# Changing a minibinder against a halobacterial restriction endonuclease

The target is a restriction endonuclease from Halobacteria, possibly just one domain of it.

Target sequence: MVAIEHVTRLSDRRSQTSSETFPDDTLEAIRSAVEAVSTSVFEDTAKHKEIGAFDASIAEALPRYEYEGDAAGGYNPNCKLWSHLGFNYSVDLYNADERIAIEVEKSERKNISDDLLKFQKGYRTKKGGRPKIEFGCLVVPVNYRGSDNLYQHSLTKLDFMKGILFIDDVAVIGYRDPRPD

Starting binder: TFRELYKELEKADPGEERDILRRMKEMMQETMRKNGGKLDKADREDMKDFFKYELAMLADPEFAALFKGFFF

The two are predicted to dock like this:
């Protein structure tokens, strides 16, 4: 099973600008879904398939969440923020009742900023058929490519951005990639 | 506050939008000035790009959809 090293919310780290905090029971459900993933999904490091298997395994443990990968061609309109001229902008997992989006980040630290921009865009959703996002959850490795602590980079960016975020709260779950360096 | 400016932007007519966006830009710049030293160089560049795209999306949501490298 995947080791969870850290869980936090931005609201727990700074004085809140919103009275809303990321729901405790949902955060625990997401943490448990990540922890339940078998470490075997990481054993074939040469294949992009390991990334899909990780996301898909989390989604299987969260049946109330829409998953971008469930639709043919990787397009699920319930996860789509917009599409224009062949460009698609979507979140990995989404629950409309809770207005919570989850981004499972498995790559470079700069993609954390893209994930945060997705949450900000979803908060501003006014048009029918596109998901409204009030809370975001980042799932990130503490040891990307052996040494890059994306959990710490997420917290540093969130702390930096707290005064300029629209979204009510962001939770961050730091897991350990079990692959040897 | 930034959330308050956003709520004003939602209600603004076109003449008011430009001033509200300017004030939001100024808050982003001030955030970088006051807190940017806490970021390493790579993260500072990432946050400059974030500000650029956030501002573009606030000003013209359809225009922001053309930023291909940002929307993967």
């Amino acid at each position: 099973m995947v080791a969870i090293e850290h869980v936090t919310r931005l609201s727990d780290r700074r004085s809140q600008t919103s009275s809303e905090t990321f729901p405790d029971d949902t955060l625990e459900a997401i943490r448990s879904a990540v922890e339940a993933v078998s470490t075997s999904v990481f054993e074939d490091t040469a294949k992009h398939k390991e990334i899909g298997a990780f996301d898909a395994s989390i989604a299987e443990a969260l049946p109330r969440y829409e998953y971008e990968g469930d639709a043919a061609g990787g397009y699920n309109p319930n996860c789509k923020l917009w599409s224009h001229l062949g460009f698609n902008y979507s979140v990995d997992l989404y629950n409309a009742d809770e207005r919570i989006a989850i981004e499972v980040e498995k790559s470079e630290r700069k993609n954390i900023s893209d994930d945060l921009l997705k949450f900000q865009k979803g908060y501003r959703t006014k048009k029918g058929g596109r998901p409204k996002i009030e809370f975001g959850c980042l799932v990130v490795p503490v040891n990307y490519r052996g040494s890059d602590n994306l959990y710490q980079h997420s917290l540093t960016k969130l702390d930096f951005m707290k005064g300029i975020l629209f979204i009510d709260d962001v939770a961050v779950i730091g897991y350990r990639d079990p692959r040897p360096d | 506050t930034f959330r308050e400016l956003y709520k004003e932007l939602e209600k603004a007519d076109p003449g008011e939008e430009r001033d509200i966006l300017r004030r939001m830009k100024e808050m982003m710049q001030e955030t970088m000035r006051k807190n940017g030293g806490k970021l390493d160089k790579a993260d500072r560049e990432d946050m400059k790009d974030f500000f650029k795209y956030e501002l573009a999306m606030l000003a013209d949501p359809e225009f922001a959809a053309l930023f291909k490298g940002f929307f993967f």

All structures and binding outcomes here were computed, and none was measured experimentally.

## Design 1: D46Q and F50E

Both changes fell in the binder's third helix. Asp46 had touched target Lys110 and formed a salt bridge with Lys157, while Phe50 had rested on target Leu116, Leu117 and Met161.

Predicted binding was severely impaired, so the starting binder remained the parent, the best design so far. No reliable pose emerged. Losing a charge pair and pushing a carboxylate into a hydrophobic patch could each have been costly.

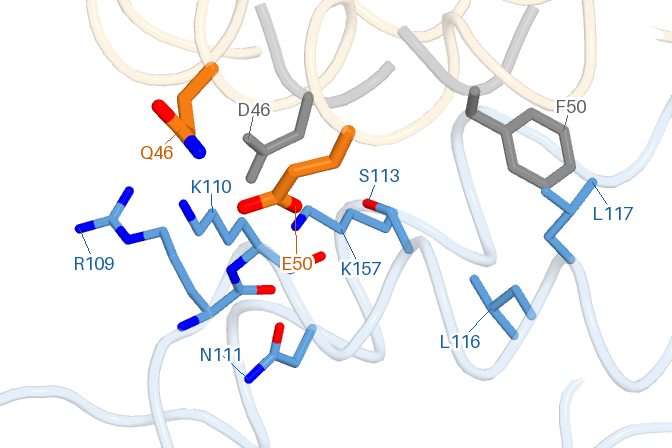
D46Q and F50E overlaid on the parent's pose near target Lys110, Leu116, Leu117 and Lys157, with old side chains gray, new ones orange and target residues blue. These views use one predicted model apiece and draw its polar contacts as dashes; the description keeps to bonds found in a majority of the models.

## Design 2: T31H

Thr31, in the binder's second helix, had lain against target Phe160 and Ile164.

Carrying T31H, the binder was predicted to bind better and became the parent. Histidine kept both contacts and added a hydrogen bond to the Phe160 backbone. Its ring probably helped by combining a packing surface with a polar group that reached farther than threonine's.

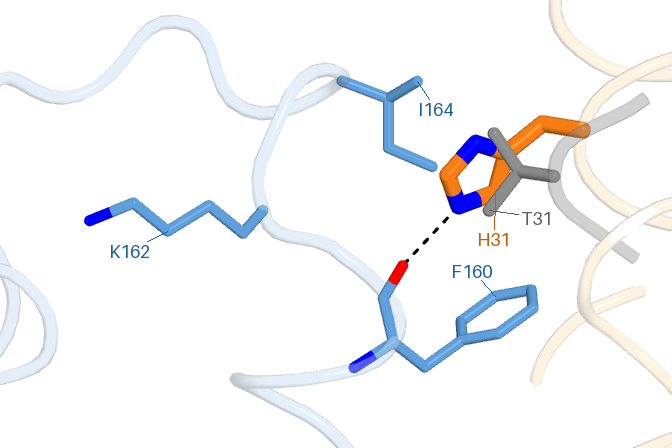
T31H beside target Phe160, Lys162 and Ile164.

## Design 3: D46Y and E54R

Binder Asp46 had paired with target Lys157. Farther along the same helix, Glu54 had hydrogen-bonded to target Gln120 and touched Phe166.

Swapped into the parent, these changes sharply impaired modelled binding and were dropped. The complex had no dependable structure. Removing two acids and adding an arginine plausibly suited this lysine- and arginine-rich surface poorly, though neither change was tested alone.

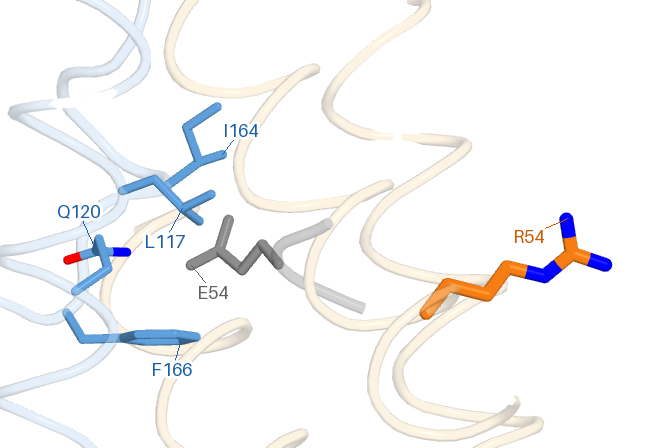
E54R overlaid on the parent's pose near target Leu117, Gln120 and Phe166.

## Design 4: G36K and L58M

Gly36, in the binder's second helix, had only grazed target Phe160. Leu58, in the third, had packed against target Arg124 and Phe166 and made a backbone hydrogen bond with Arg124.

The variant was predicted to bind less strongly and was set aside. Lys36 still only grazed Phe160. Met58 retained the packing but lost the hydrogen bond, while binder Glu54 gained a salt bridge to Arg124. The lost bond or the added positive charge may have outweighed that gain.

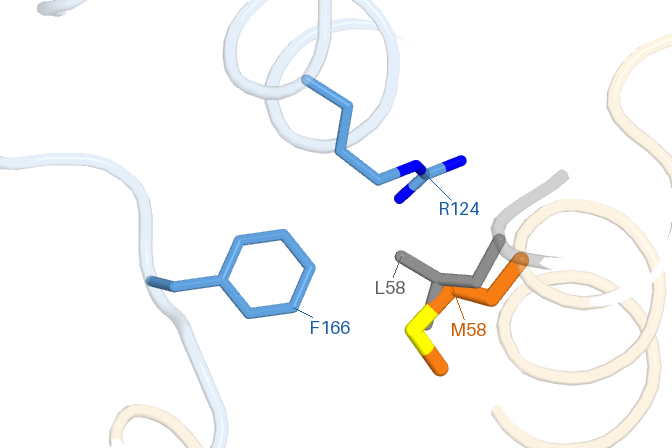
L58M beside target Arg124 and Phe166.

## Design 5: D46L

This design changed only binder Asp46, the neighbour of target Lys110 and salt-bridge partner of Lys157.

Here D46L greatly lowered predicted binding, and the parent stayed. No trustworthy pose was found. Leucine is close to aspartate in size but offers lysines no opposite charge. Together with the glutamine and tyrosine variants, this suggested that the acid mattered.

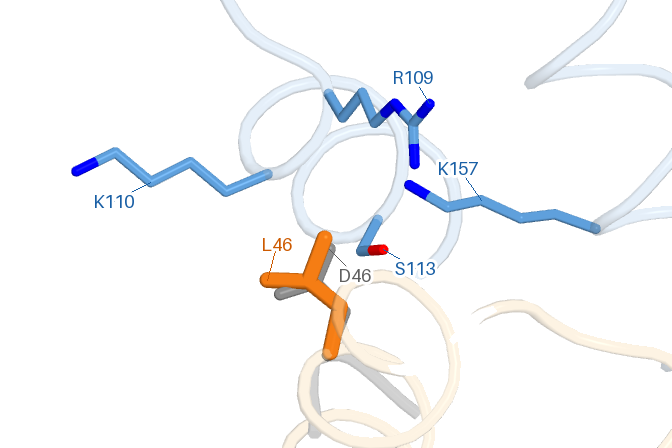
D46L among target Arg109, Lys110, Ser113 and Lys157.

## Design 6: L39H and L58F

Leu39, in the loop between the binder's second and third helices, had leaned on target Phe160. Leu58 had sat against target Arg124 and Phe166.

Computed binding under this pair was badly impaired, and neither change was kept. With no reliable pose, the cause stayed uncertain. Histidine may have been too polar at 39, or phenylalanine too bulky at 58.

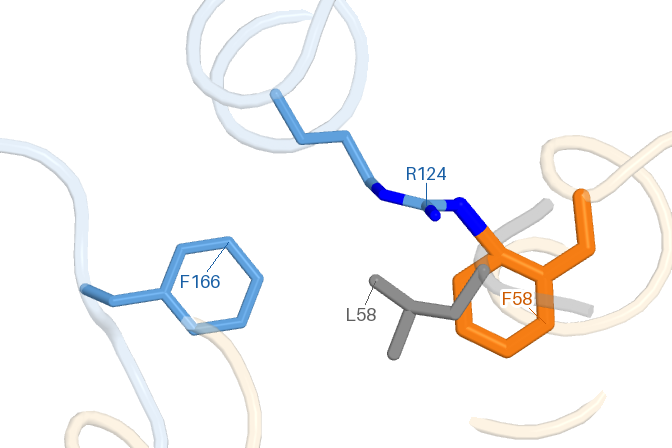
L58F beside target Arg124 and Phe166.

## Design 7: N35Y

Asn35, in the binder's second helix, had touched target Phe160.

Carrying N35Y, the binder was expected to bind about as well as the parent, which stayed in place. Tyrosine met the same phenylalanine and found no new partner. The position apparently had room for a ring but gained little from one.

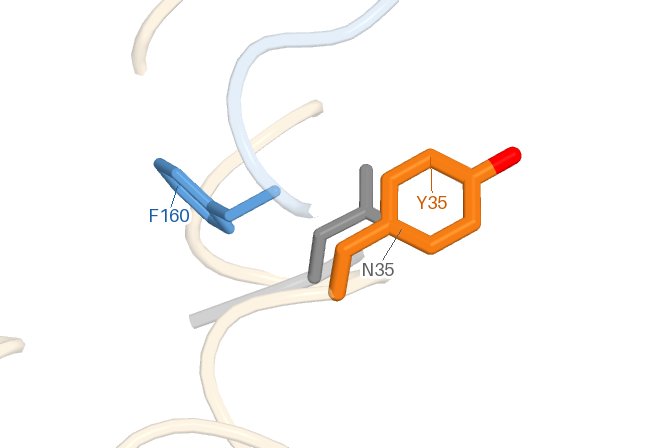
N35Y beside target Phe160.

## Design 8: H31M

Binder His31 had packed against target Phe160 and Ile164 and hydrogen-bonded to the Phe160 backbone.

Put into the parent, H31M impaired predicted binding, so histidine stayed. Methionine kept the packing and also reached target Met161, while binder Phe50 picked up Ile164. However, the hydrogen bond at 31 vanished, as did the backbone bond from binder Leu58 to target Arg124. Extra hydrophobic contact seemed a poor trade for those polar links.

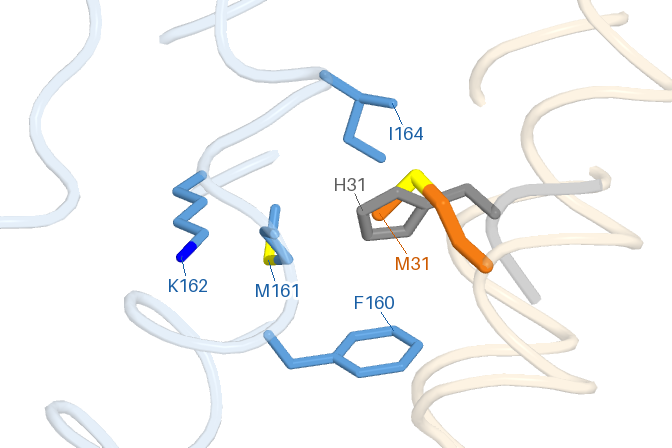
H31M beside target Phe160, Met161 and Ile164.

## Design 9: L39Q

The binder's loop residue Leu39 had covered part of target Phe160.

The L39Q variant was predicted to bind far less strongly and was discarded. It gave no convincing pose. Glutamine, like histidine earlier, is more polar than leucine, so Phe160 likely needed a hydrophobic neighbour here. Leucine may also have steadied the loop.

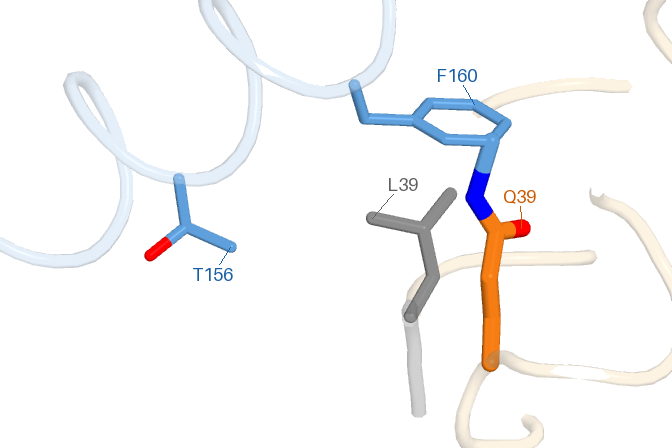
L39Q near target Thr156 and Phe160.

## Design 10: D43T and E54L

In the binder's third helix, Asp43 had formed salt bridges with target Arg109 and Lys157. Glu54 had hydrogen-bonded to target Gln120 and touched Phe166.

Here the pair raised predicted binding, and both changes entered the parent. Thr43 gave up the salt bridges and packed against target His153 and Lys157. Leu54 nestled among target Leu117, Gln120 and Phe166. Elsewhere, binder Phe50 gained target Ser113 and Leu165, binder Glu10 paired with target Lys126, and binder Met57 left Leu117.

Leucine plausibly suited these largely hydrophobic surroundings better than glutamate or arginine, although its contribution could not be separated from threonine's.

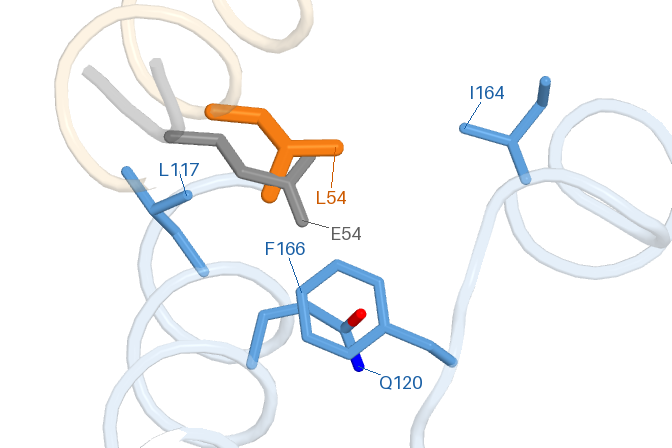
E54L among target Leu117, Gln120, Ile164 and Phe166.

## Design 11: G36M and A65I

Binder Gly36 had just brushed target Phe160. Ala65, in the binder's C-terminal loop, had made no lasting target contact.

Modelled binding under these changes was heavily impaired, and the parent was retained. Met36 added little, while Ile65 made a backbone hydrogen bond with target Tyr89, and binder Lys7 bonded to target Tyr123. Meanwhile binder Phe50 lost target Ser113 and Leu165, and binder Phe51 lost Met161. Looser central packing may have contributed, but the contacts hardly explained so large a drop.

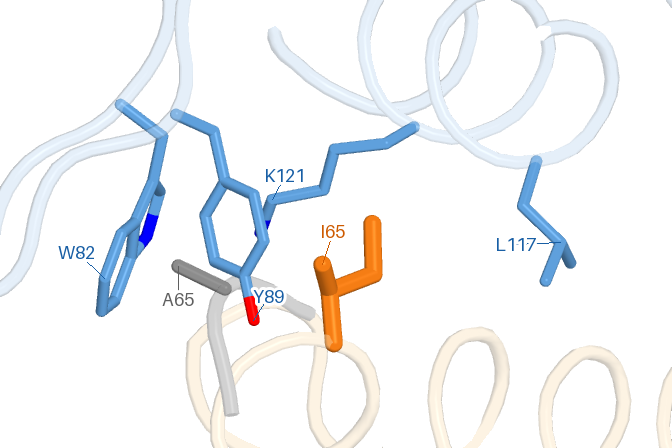
A65I near target Trp82, Tyr89, Leu117 and Lys121.

## Design 12: M57W and F67Y

Met57, in the binder's third helix, had lain against target Gln120 and Lys121. Phe67, in the binder's tail, had skimmed target Tyr89.

Carrying both changes, the binder was predicted to bind worse, so neither went forward. Trp57 touched target Tyr89, Leu117 and Lys121, while Tyr67 held no stable contact. Binder Lys7 gained a hydrogen bond to target Tyr123, but binder Arg3 lost one to the target's Ile167 backbone, and binder Phe50 lost Ser113 and Leu165. The bulky tryptophan may have shifted the helix.

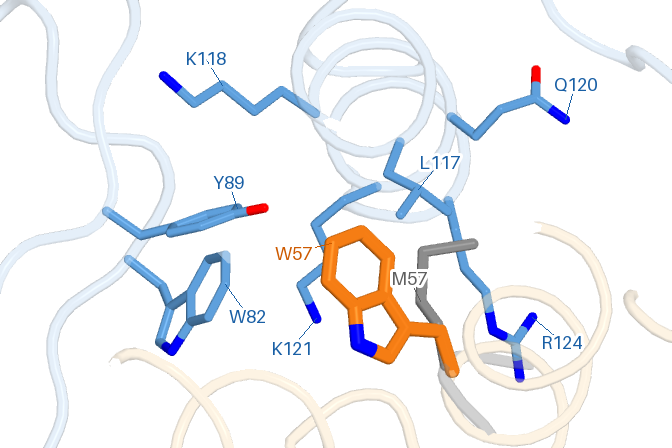
M57W among target Tyr89, Leu117, Gln120 and Lys121.

## Design 13: E10P and G36E

Glu10, in the binder's first helix, had formed a salt bridge with target Lys126. Binder Gly36 had been at the fringe of target Phe160.

Introduced into the parent, the changes drastically impaired computed binding and were rejected. No pose could be trusted. Proline removed the charge and could have distorted the helix. Replacing Gly36 may also have hurt, since glycine often adopts helix-ending conformations that other residues resist.

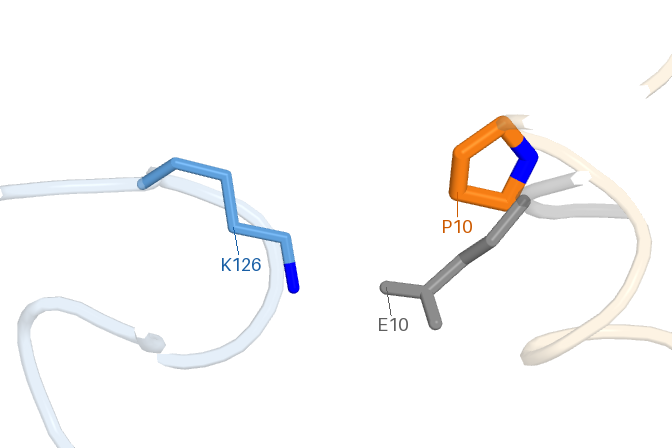
E10P near target Lys126.

## Design 14: Y6N and L58M

Tyr6, in the binder's first helix, had packed against target Tyr123, Arg124 and Phe166. Binder Leu58 had touched Phe166 and made a backbone hydrogen bond with Arg124.

The variant was predicted to bind much less strongly, leaving the parent unchanged. No reliable complex emerged. Small, polar asparagine probably could not replace the ring's broad contact, though L58M had also appeared in an earlier weaker design and may have shared the blame.

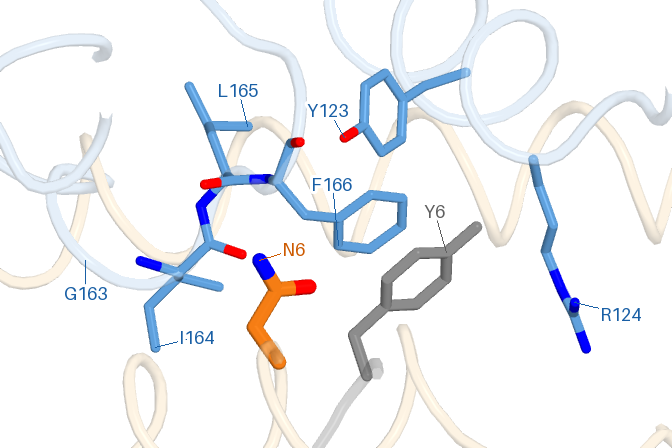
Y6N overlaid on the parent's pose near target Tyr123, Arg124 and Phe166.

## Design 15: M28L and N35E

In the binder's second helix, Met28 had lacked a consistent target contact, while Asn35 had touched target Phe160.

Here the two changes raised predicted binding and were kept. Leu28 reached target Ile164, and Glu35 stayed against Phe160 without forming a salt bridge. Binder Phe50 lost target Leu165, and binder Phe51 lost Met161. The new hydrophobic contact may have helped, as may an acid near a basic surface, but neither was tested alone.

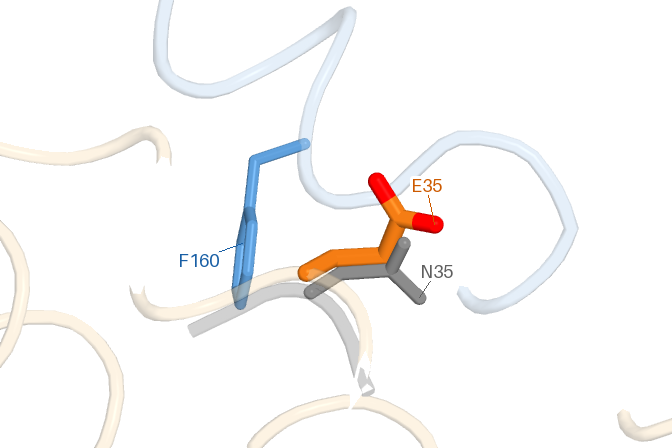
N35E beside target Phe160.

## The final design

Design 15 was the best overall. It carried M28L, T31H, N35E, D43T and E54L, had a confidently modelled interface, and was predicted to bind far better than the starting binder.

Final binder: TFRELYKELEKADPGEERDILRRMKEMLQEHMRKEGGKLDKATREDMKDFFKYLLAMLADPEFAALFKGFFF

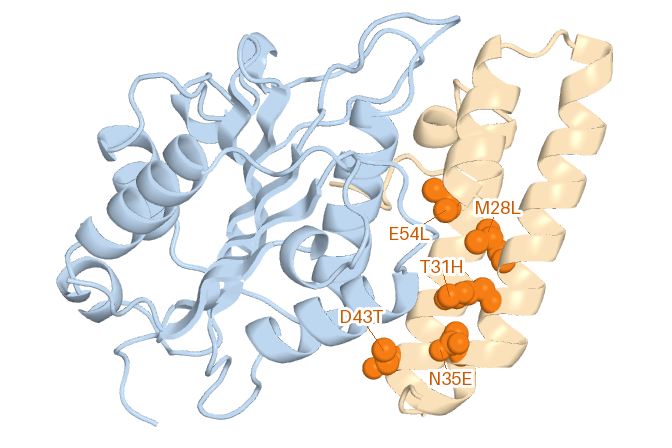
The final complex, with the target pale blue, the binder pale orange and side chains that differ from the start as orange spheres.

## What this target wants

The predictions favored hydrophobic cover over two neighbouring regions. Target Phe160, Met161 and Ile164 were covered by binder Leu28, Met32, Leu39, Met47 and Phe51. Target Leu116, Leu117 and Phe166 were covered by binder Phe2, Tyr6, Phe50, Leu54 and Leu58.

They also favored well-placed polar groups on the binder: histidine at 31, bonded to the target's Phe160 backbone, and aspartate at 46, paired with target Lys157. Binder Arg3, never varied, linked to target Tyr123, Phe166 and Asp168. Binder position 35 accepted varied side chains, and the salt bridges at 43 appeared dispensable, at least alongside E54L.

The clearest things to avoid in the binder were leucine at 46, glutamine at 39 and, less severely, methionine at 31. Paired changes also argued, less directly, against polar replacements for Tyr6 or Phe50, arginine at 54, proline at 10, tryptophan at 57, and replacing Gly36 or Leu58.